The target was a MobA-like NTP transferase domain-containing protein from Devosia: MTAPRRVVALVLAAGRATRFGSDKLRHPLNGRPLGEHIAVTLAELPLAARLAVCPAARRGLFAPYGFEVIDNPHPEQGMGVSLALGATRAIALDADALLVCLADMPFVTVAHLDALLAVRMPVVATTCDGTRSPPAVFARELLHELASLAGDQGARHLLKSAATVAAPADLVRDFDTPDDLG

The starting design was a minibinder of 74 residues: GIILRKKPGGLYIEPPKDKEEFERYLESLTIVRADGVWTVTVDYIDKKTGEKKTKTATLLANAKDGTEVTIPLN

Computed backbone of the complex, before any changes:
């Protein structure tokens, strides 16, 4: 029997909601803070480790779900820095793959994540209406490249070449402004 | 062509022999998993005619390990 694939999950939660007026990830959605939904979903997967990159103030959204919290105090430097921090830790944890999710996409399902993980390509991304996005899976051979990222452009470039798993719009709905919450 | 291969751990997708040429003409590779079936759709540009083409193949999610399906790209 072969050893199980070591999948490390990474939740990106360092972004600010400048137009939200408060921490959007703590806003209630269906009786739970918005940012906790992805943590609950990820708890159903057989993961080797769970990482969250977020400011210290958000630690409470993820730590109770067994996440190792990695501080990014400078979210203005872009998603690439958060991804690089997570990838660096995943390398140290001997990850075979990194599953990257966004904390502001609360409706991602276990079934969709399972489908992404089952496609064995160097990069597997979610697609909706021709747009590639997280959740995405990066194979071990790409982790050092991810760890070297300095901004948003490198991550987006890697997604352009990804194989994709289609998702309905509701599954990948993100929440960027108060209007998104109703 | 592209080979869809069922192995332990999931669906493996192997590009054609000339990987650089394949990547140059590939527009998208999209997978849908529904009702126990993997459906793989490839959009590409036919290098001889310059026309956009779409090819689709399916593989049962519970197919026997070692099962292969080839998507021809000519």
């Amino acid at each position: 029997m072969t050893a199980p694939r070591r999948v490390v999950a990474l939740v990106l939660a360092a972004g600010r909601a400048t137009r939200f007026g408060s921490d959007k990830l703590r806003h209630p959605l269906n009786g739970r803070p918005l940012g906790e939904h992805i943590a609950v979903t990820l708890a159903e997967l057989p993961l080797a480790a769970r990482l969250a990159v977020c400011p210290a103030a958000r630690r409470g959204l993820f730590a109770p779900y067994g996440f190792e919290v990695i501080d990014n105090p400078h979210p203005e430097q872009g998603m690439g820095v958060s991804l690089a921090l997570g990838a660096t830790r995943a390398i140290a944890l001997d990850a075979d793959a990194l599953l990257v999710c966004l904390a502001d996409m609360p409706f991602v399902t276990v079934a969709h994540l399972d489908a992404l993980l089952a496609v064995r390509m160097p990069v597997v991304a979610t697609t909706c209406d021709g747009t590639r996005s997280p959740p995405a899976v990066f194979a071990r051979e790409l982790l050092h490249e991810l760890a070297s990222l300095a901004g948003d452009q490198g991550a987006r470039h890697l997604l352009k070449s990804a194989a994709t798993v289609a998702a309905p719009a509701d599954l990948v709905r993100d929440f960027d402004t108060p209007d998104d919450l109703g | 062509g592209i080979i869809l291969r069922k192995k332990p751990g999931g669906l493996y997708i192997e590009p054609p022999k000339d990987k650089e040429e394949f990547e140059r003409y590939l527009e998208s590779l999209t997978i849908v998993r529904a009702d126990g079936v993997w459906t793989v759709t490839v959009d590409y540009i036919d290098k001889k005619t310059g026309e956009k083409k779409t090819k689709t193949a399916t593989l049962l999610a519970n197919a026997k390990d070692g099962t292969e399906v080839t998507i021809p790209l000519n």

The site comprised a helical segment of the target (D114, A115, L117, A118), the following loop (V119, R120, M121) and a nearby strand (A163 to A166). The binder's second strand lay against the helix end and loop, its third paired with the target strand, and W38 on its fourth rested on A115, A118 and V119. Throughout, residues numbered above 100 belong to the target and the rest to the binder.

All structures and changes in binding were computed, and none was measured. Each round compared a variant with its parent, the best design up to that point.

Round 1 introduced T67E, and predicted engagement with the target remained steady. Neither threonine nor glutamate made a persistent target contact from this loop position, so the new charge apparently had no partner. The parent was retained.

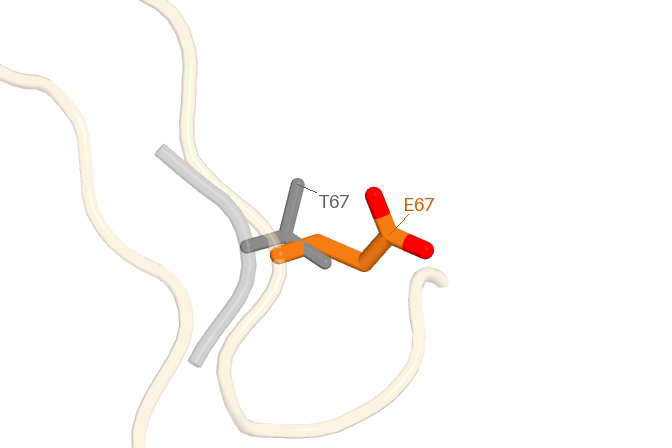
T67E, with the old side chain gray and the new one orange; target residues, blue in close-ups, are too distant to appear here. Here and below, any dashes link polar atoms that lie close in one sampled model; the discussion ignores those that don't recur across predictions.

Round 2 combined K6P, G10E and L26N, which were predicted to leave the binder better able to bind. In the second strand, G10 had only grazed A118, whereas E10 lay against R120 and formed a salt bridge with it. Position 6 in the first strand and loop position 26 had no lasting contacts before or after, and W38 lost its contact with A115. The charge pair was a plausible source of the gain, although it was not tested alone. All three replacements were carried forward.

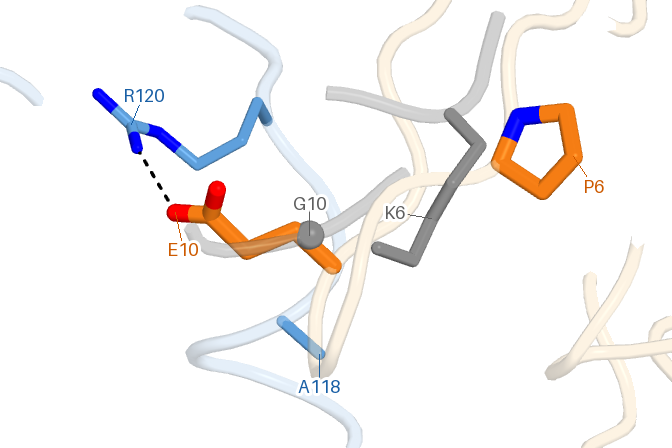
G10E and K6P, with target residues A118 and R120.

In round 3, the computed verdict on N62D was essentially unchanged binding. This loop position engaged the target neither as an amide nor as an acid, and the replacement was not kept.

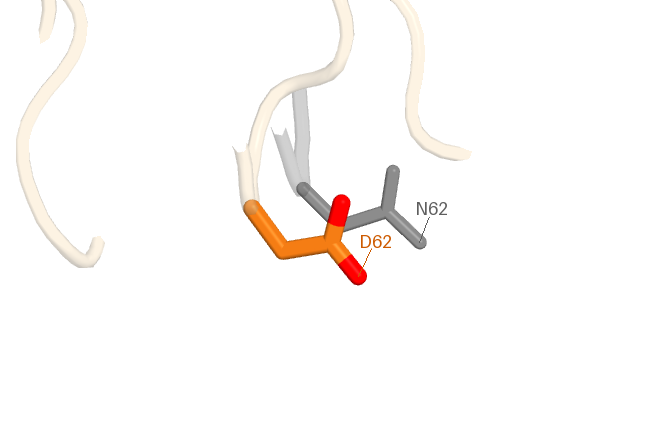
N62D, with no target residue close enough to draw.

In round 4, the modelled outcome of L11K with R33K was a large loss of binding. In the parent, L11 of the second strand made backbone hydrogen bonds with A118 and R120, while R33 of the third touched A115 and formed a salt bridge with D114. The variant could not be placed reliably on the target, and either lysine might have been responsible.

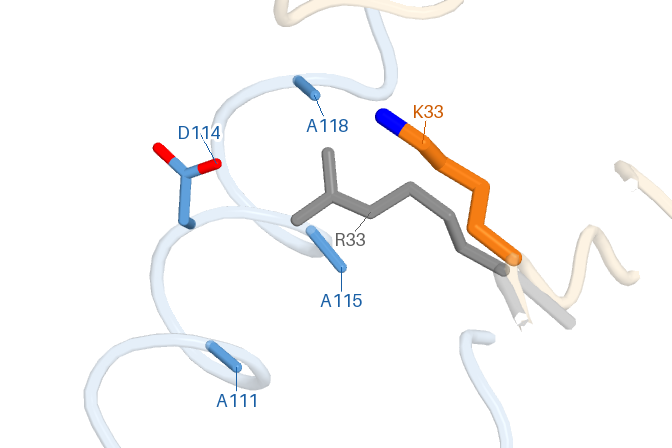
R33K overlaid on the parent's pose, near target residues D114, A115 and A118.

Round 5 tested L11V, and predicted affinity fell sharply, with no dependable binding arrangement. Valine could in principle make the same backbone bonds to A118 and R120, so those contacts did not explain the loss. Leucine's particular shape may have helped to seat the strand.

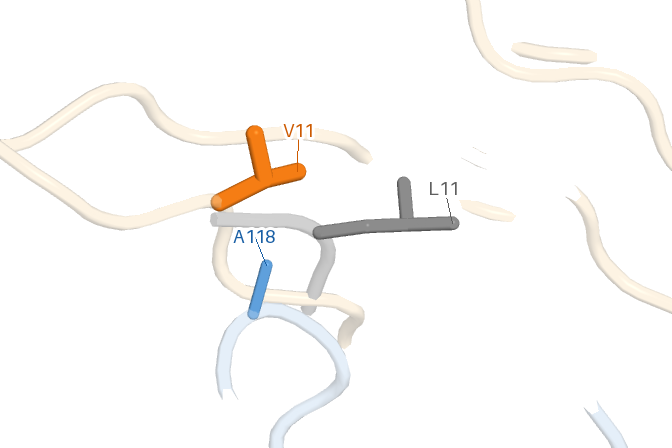
L11V beside target residue A118.

In round 6, grafting E10L and I13L onto the parent greatly loosened its predicted grip. L10 lay against A118 and R120 but could not form the salt bridge. Further along the second strand, L13 kept isoleucine's contact with M121 and added a backbone hydrogen bond with R120. Losing the charge pair may have outweighed the added contacts, although the altered branching at position 13 could also have mattered.

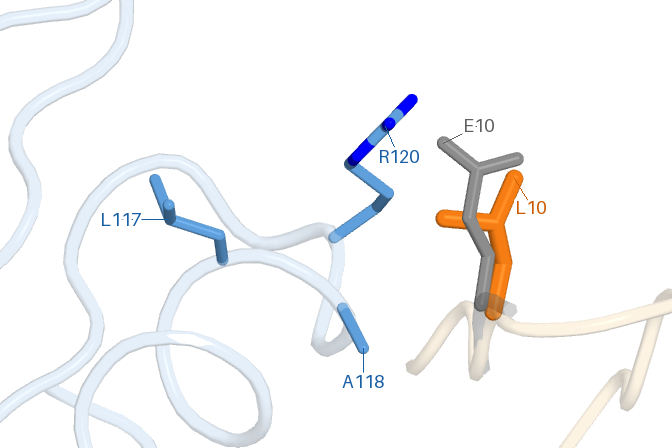
E10L with target residues L117, A118 and R120.

Round 7 paired L29Q with W38Y, and modelled engagement faded markedly, leaving no trustworthy pose. L29 of the third strand had touched A163 and hydrogen-bonded through its backbone to T164, while W38 had covered A118 and V119. A polar glutamine and a smaller ring may have suited these nonpolar surfaces less well, but their effects were not separated.

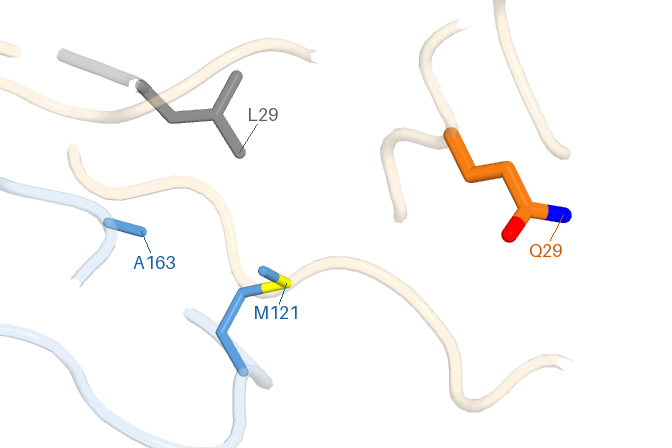
L29Q overlaid on the parent's pose, with target residues M121 and A163.

Round 8 brought Y12L and R33M, which were expected to leave the binder far less able to bind. Y12 of the second strand had lain against R120 and hydrogen-bonded to it, and R33 had paired with D114. The variant's placement was uncertain, perhaps because neither nonpolar side chain could supply those polar interactions.

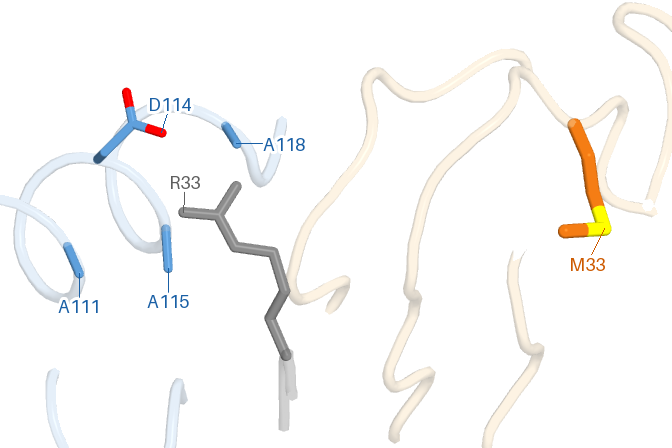
R33M overlaid on the parent's pose, near target residues D114, A115 and A118.

In round 9, the computed verdict on L11N with S28R was much weaker binding, without a credible pose. L11 had bonded to the backbone of A118 and R120, whereas loop residue S28 had only brushed R132. The result fitted a need for leucine at position 11, though repulsion between R28 and R132 was also possible.

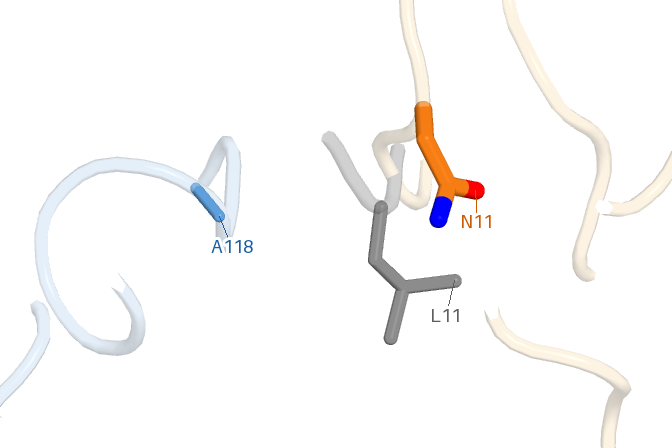
L11N overlaid on the parent's pose, beside target residue A118.

In round 10, the predicted outcome of R33V was a large loss of binding, and no reliable complex emerged. Short, neutral valine could not reproduce the salt bridge to D114 and might not have reached A115. Arginine's length, its charge or both therefore seemed important against the target helix.

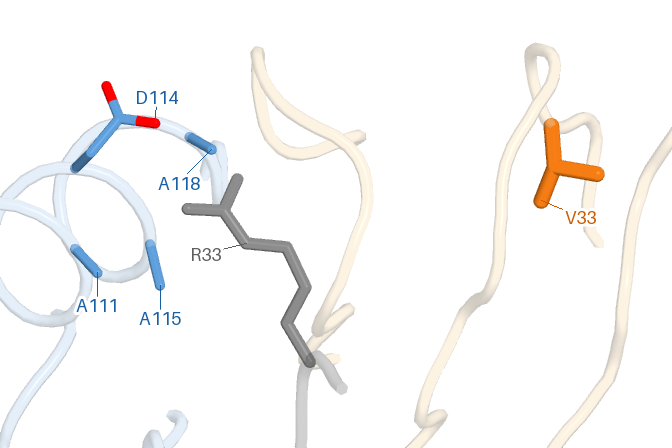
R33V overlaid on the parent's pose, near target residues D114, A115 and A118.

Round 11 combined A34K, V37K and P72L, and predicted affinity dropped steeply. These positions, in the third strand, fourth strand and a loop respectively, had no persistent target contacts in either design. The contacts thus offered no explanation, and the round 2 design remained the parent.

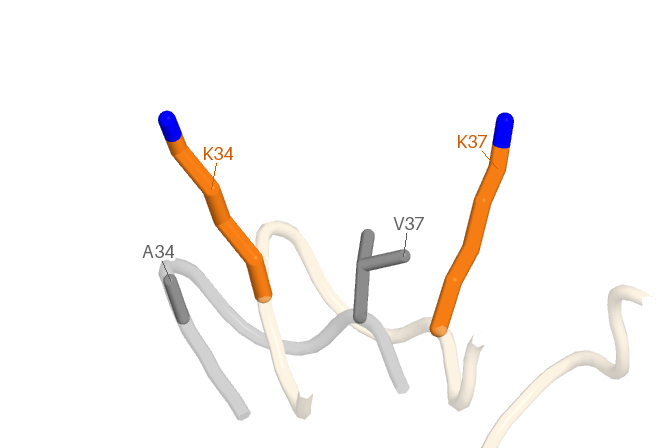
A34K and V37K, with no target residue within drawing range.

In round 12, placing F22R in the parent left its modelled grip about the same. Neither side chain engaged the target from the binder's helix, which may explain why so large a chemical change was tolerated. It was not adopted.

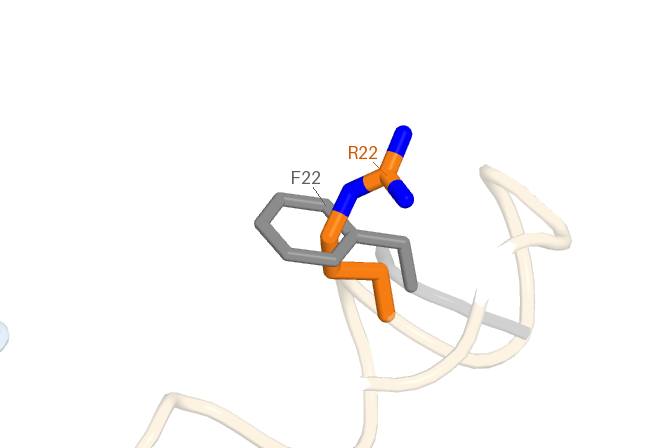
F22R, with no target residue near enough to show.

Round 13 introduced I31Y, and predicted engagement fell away severely. I31 of the third strand had nestled against V119 and T164 while pairing with the backbones of T164 and A166. The variant had no well-defined pose, suggesting that the bulky phenol ring did not fit where the strands met.

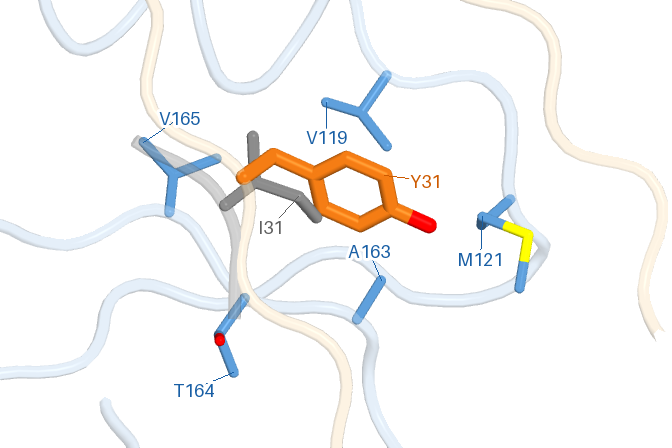
I31Y among target residues V119, M121, A163, T164 and V165.

Round 14 paired P8S with D43E, which were predicted to leave the binder better able to bind. Neither loop position 8 nor position 43 in the fourth strand held a target contact before or after, but E10 gained one with A118. Removing proline might have let the adjoining strand settle, although neither replacement was tested alone. Both were carried forward.

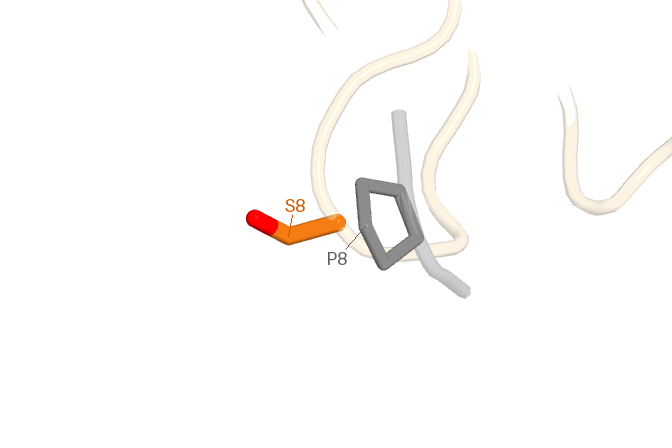
P8S, with no target residue close enough to draw.

In round 15, the computed verdict on A61L was greatly worsened binding, with no secure placement on the target. Loop residue A61 had made no lasting target contact, so the cause was presumably indirect, perhaps crowding within the binder.

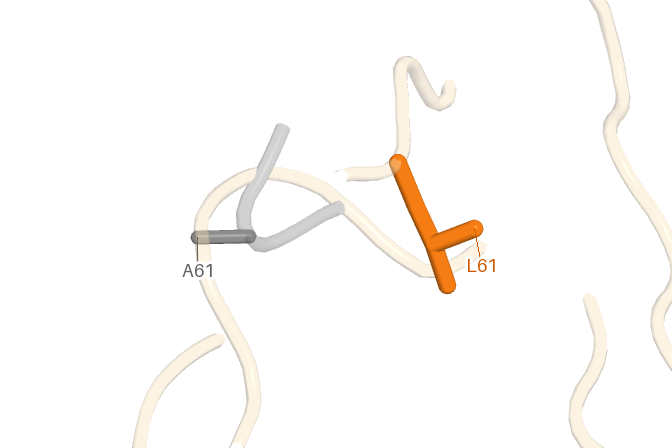
A61L overlaid on the parent's pose, with no target residue in range.

In round 16, the modelled outcome of V37K was a gain in binding, and the variant became the parent. Neither side chain engaged the target from the fourth strand, and I31 lost a contact with V165, so the contacts did not account for the gain. The loss in round 11 now seemed more likely to have involved A34K or P72L, although the parent had since changed.

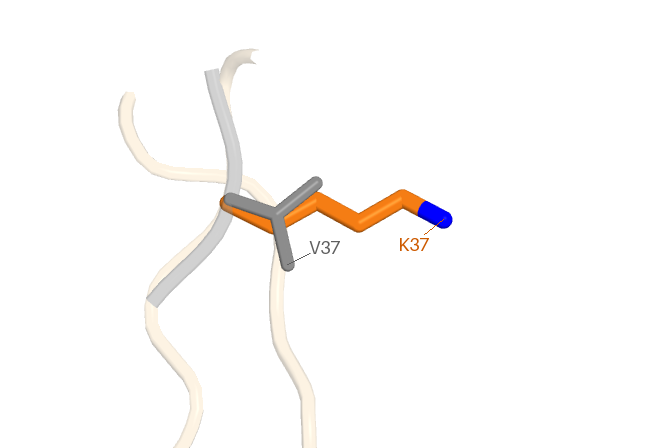
V37K, with no target residue near enough to show.

Round 17 combined L11W, Y12D and V32L, and predicted affinity declined sharply, without a reliable pose. L11 had bonded to A118 and R120, Y12 had held R120, and V32 of the third strand had just reached A166. Added bulk at position 11 or loss of the ring at position 12 could have unseated the second strand, but no single replacement could be blamed.

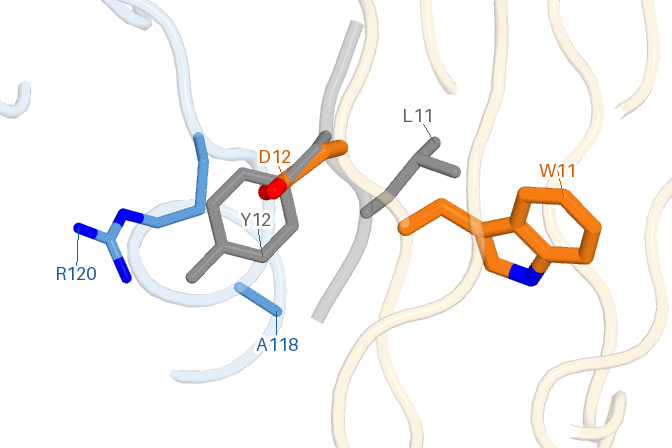
L11W and Y12D overlaid on the parent's pose, with target residues A118 and R120.

The best design came from round 16, carried K6P, P8S, G10E, L26N, V37K and D43E, and was predicted to bind far better than the start, with a confidently modelled interface: GIILRPKSGELYIEPPKDKEEFERYNESLTIVRADGKWTVTVEYIDKKTGEKKTKTATLLANAKDGTEVTIPLN

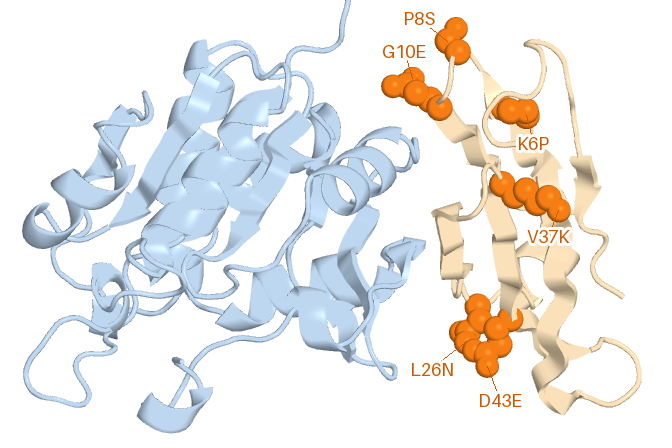
The final complex, with the target pale blue, the binder pale orange and side chains that differ from the start as orange spheres.

The predictions favored a binder with two strands hydrogen-bonded to the target's backbone, through L11 to A118 and R120 and through L29 and I31 to the T164–A166 stretch. Around R120 they favored an acidic E10 and an aromatic, hydrogen-bonding Y12. The nonpolar surface was met by I13 on M121, L29 on A163, I31 on V119, and W38 on A118 and V119. Arginine was preferred at position 33, where it rested on A115, although its salt bridge to D114 was absent from the final model.

The clearest replacements to avoid were valine at position 11 or 33, tyrosine at 31 and leucine at 61, each tested alone; the preferences at 10, 12, 13, 29 and 38 rested on combined replacements. Overall, the predictions favored preserving the strand contacts and varying the residues around them, bearing in mind that positions without target contacts could shift predicted binding in either direction.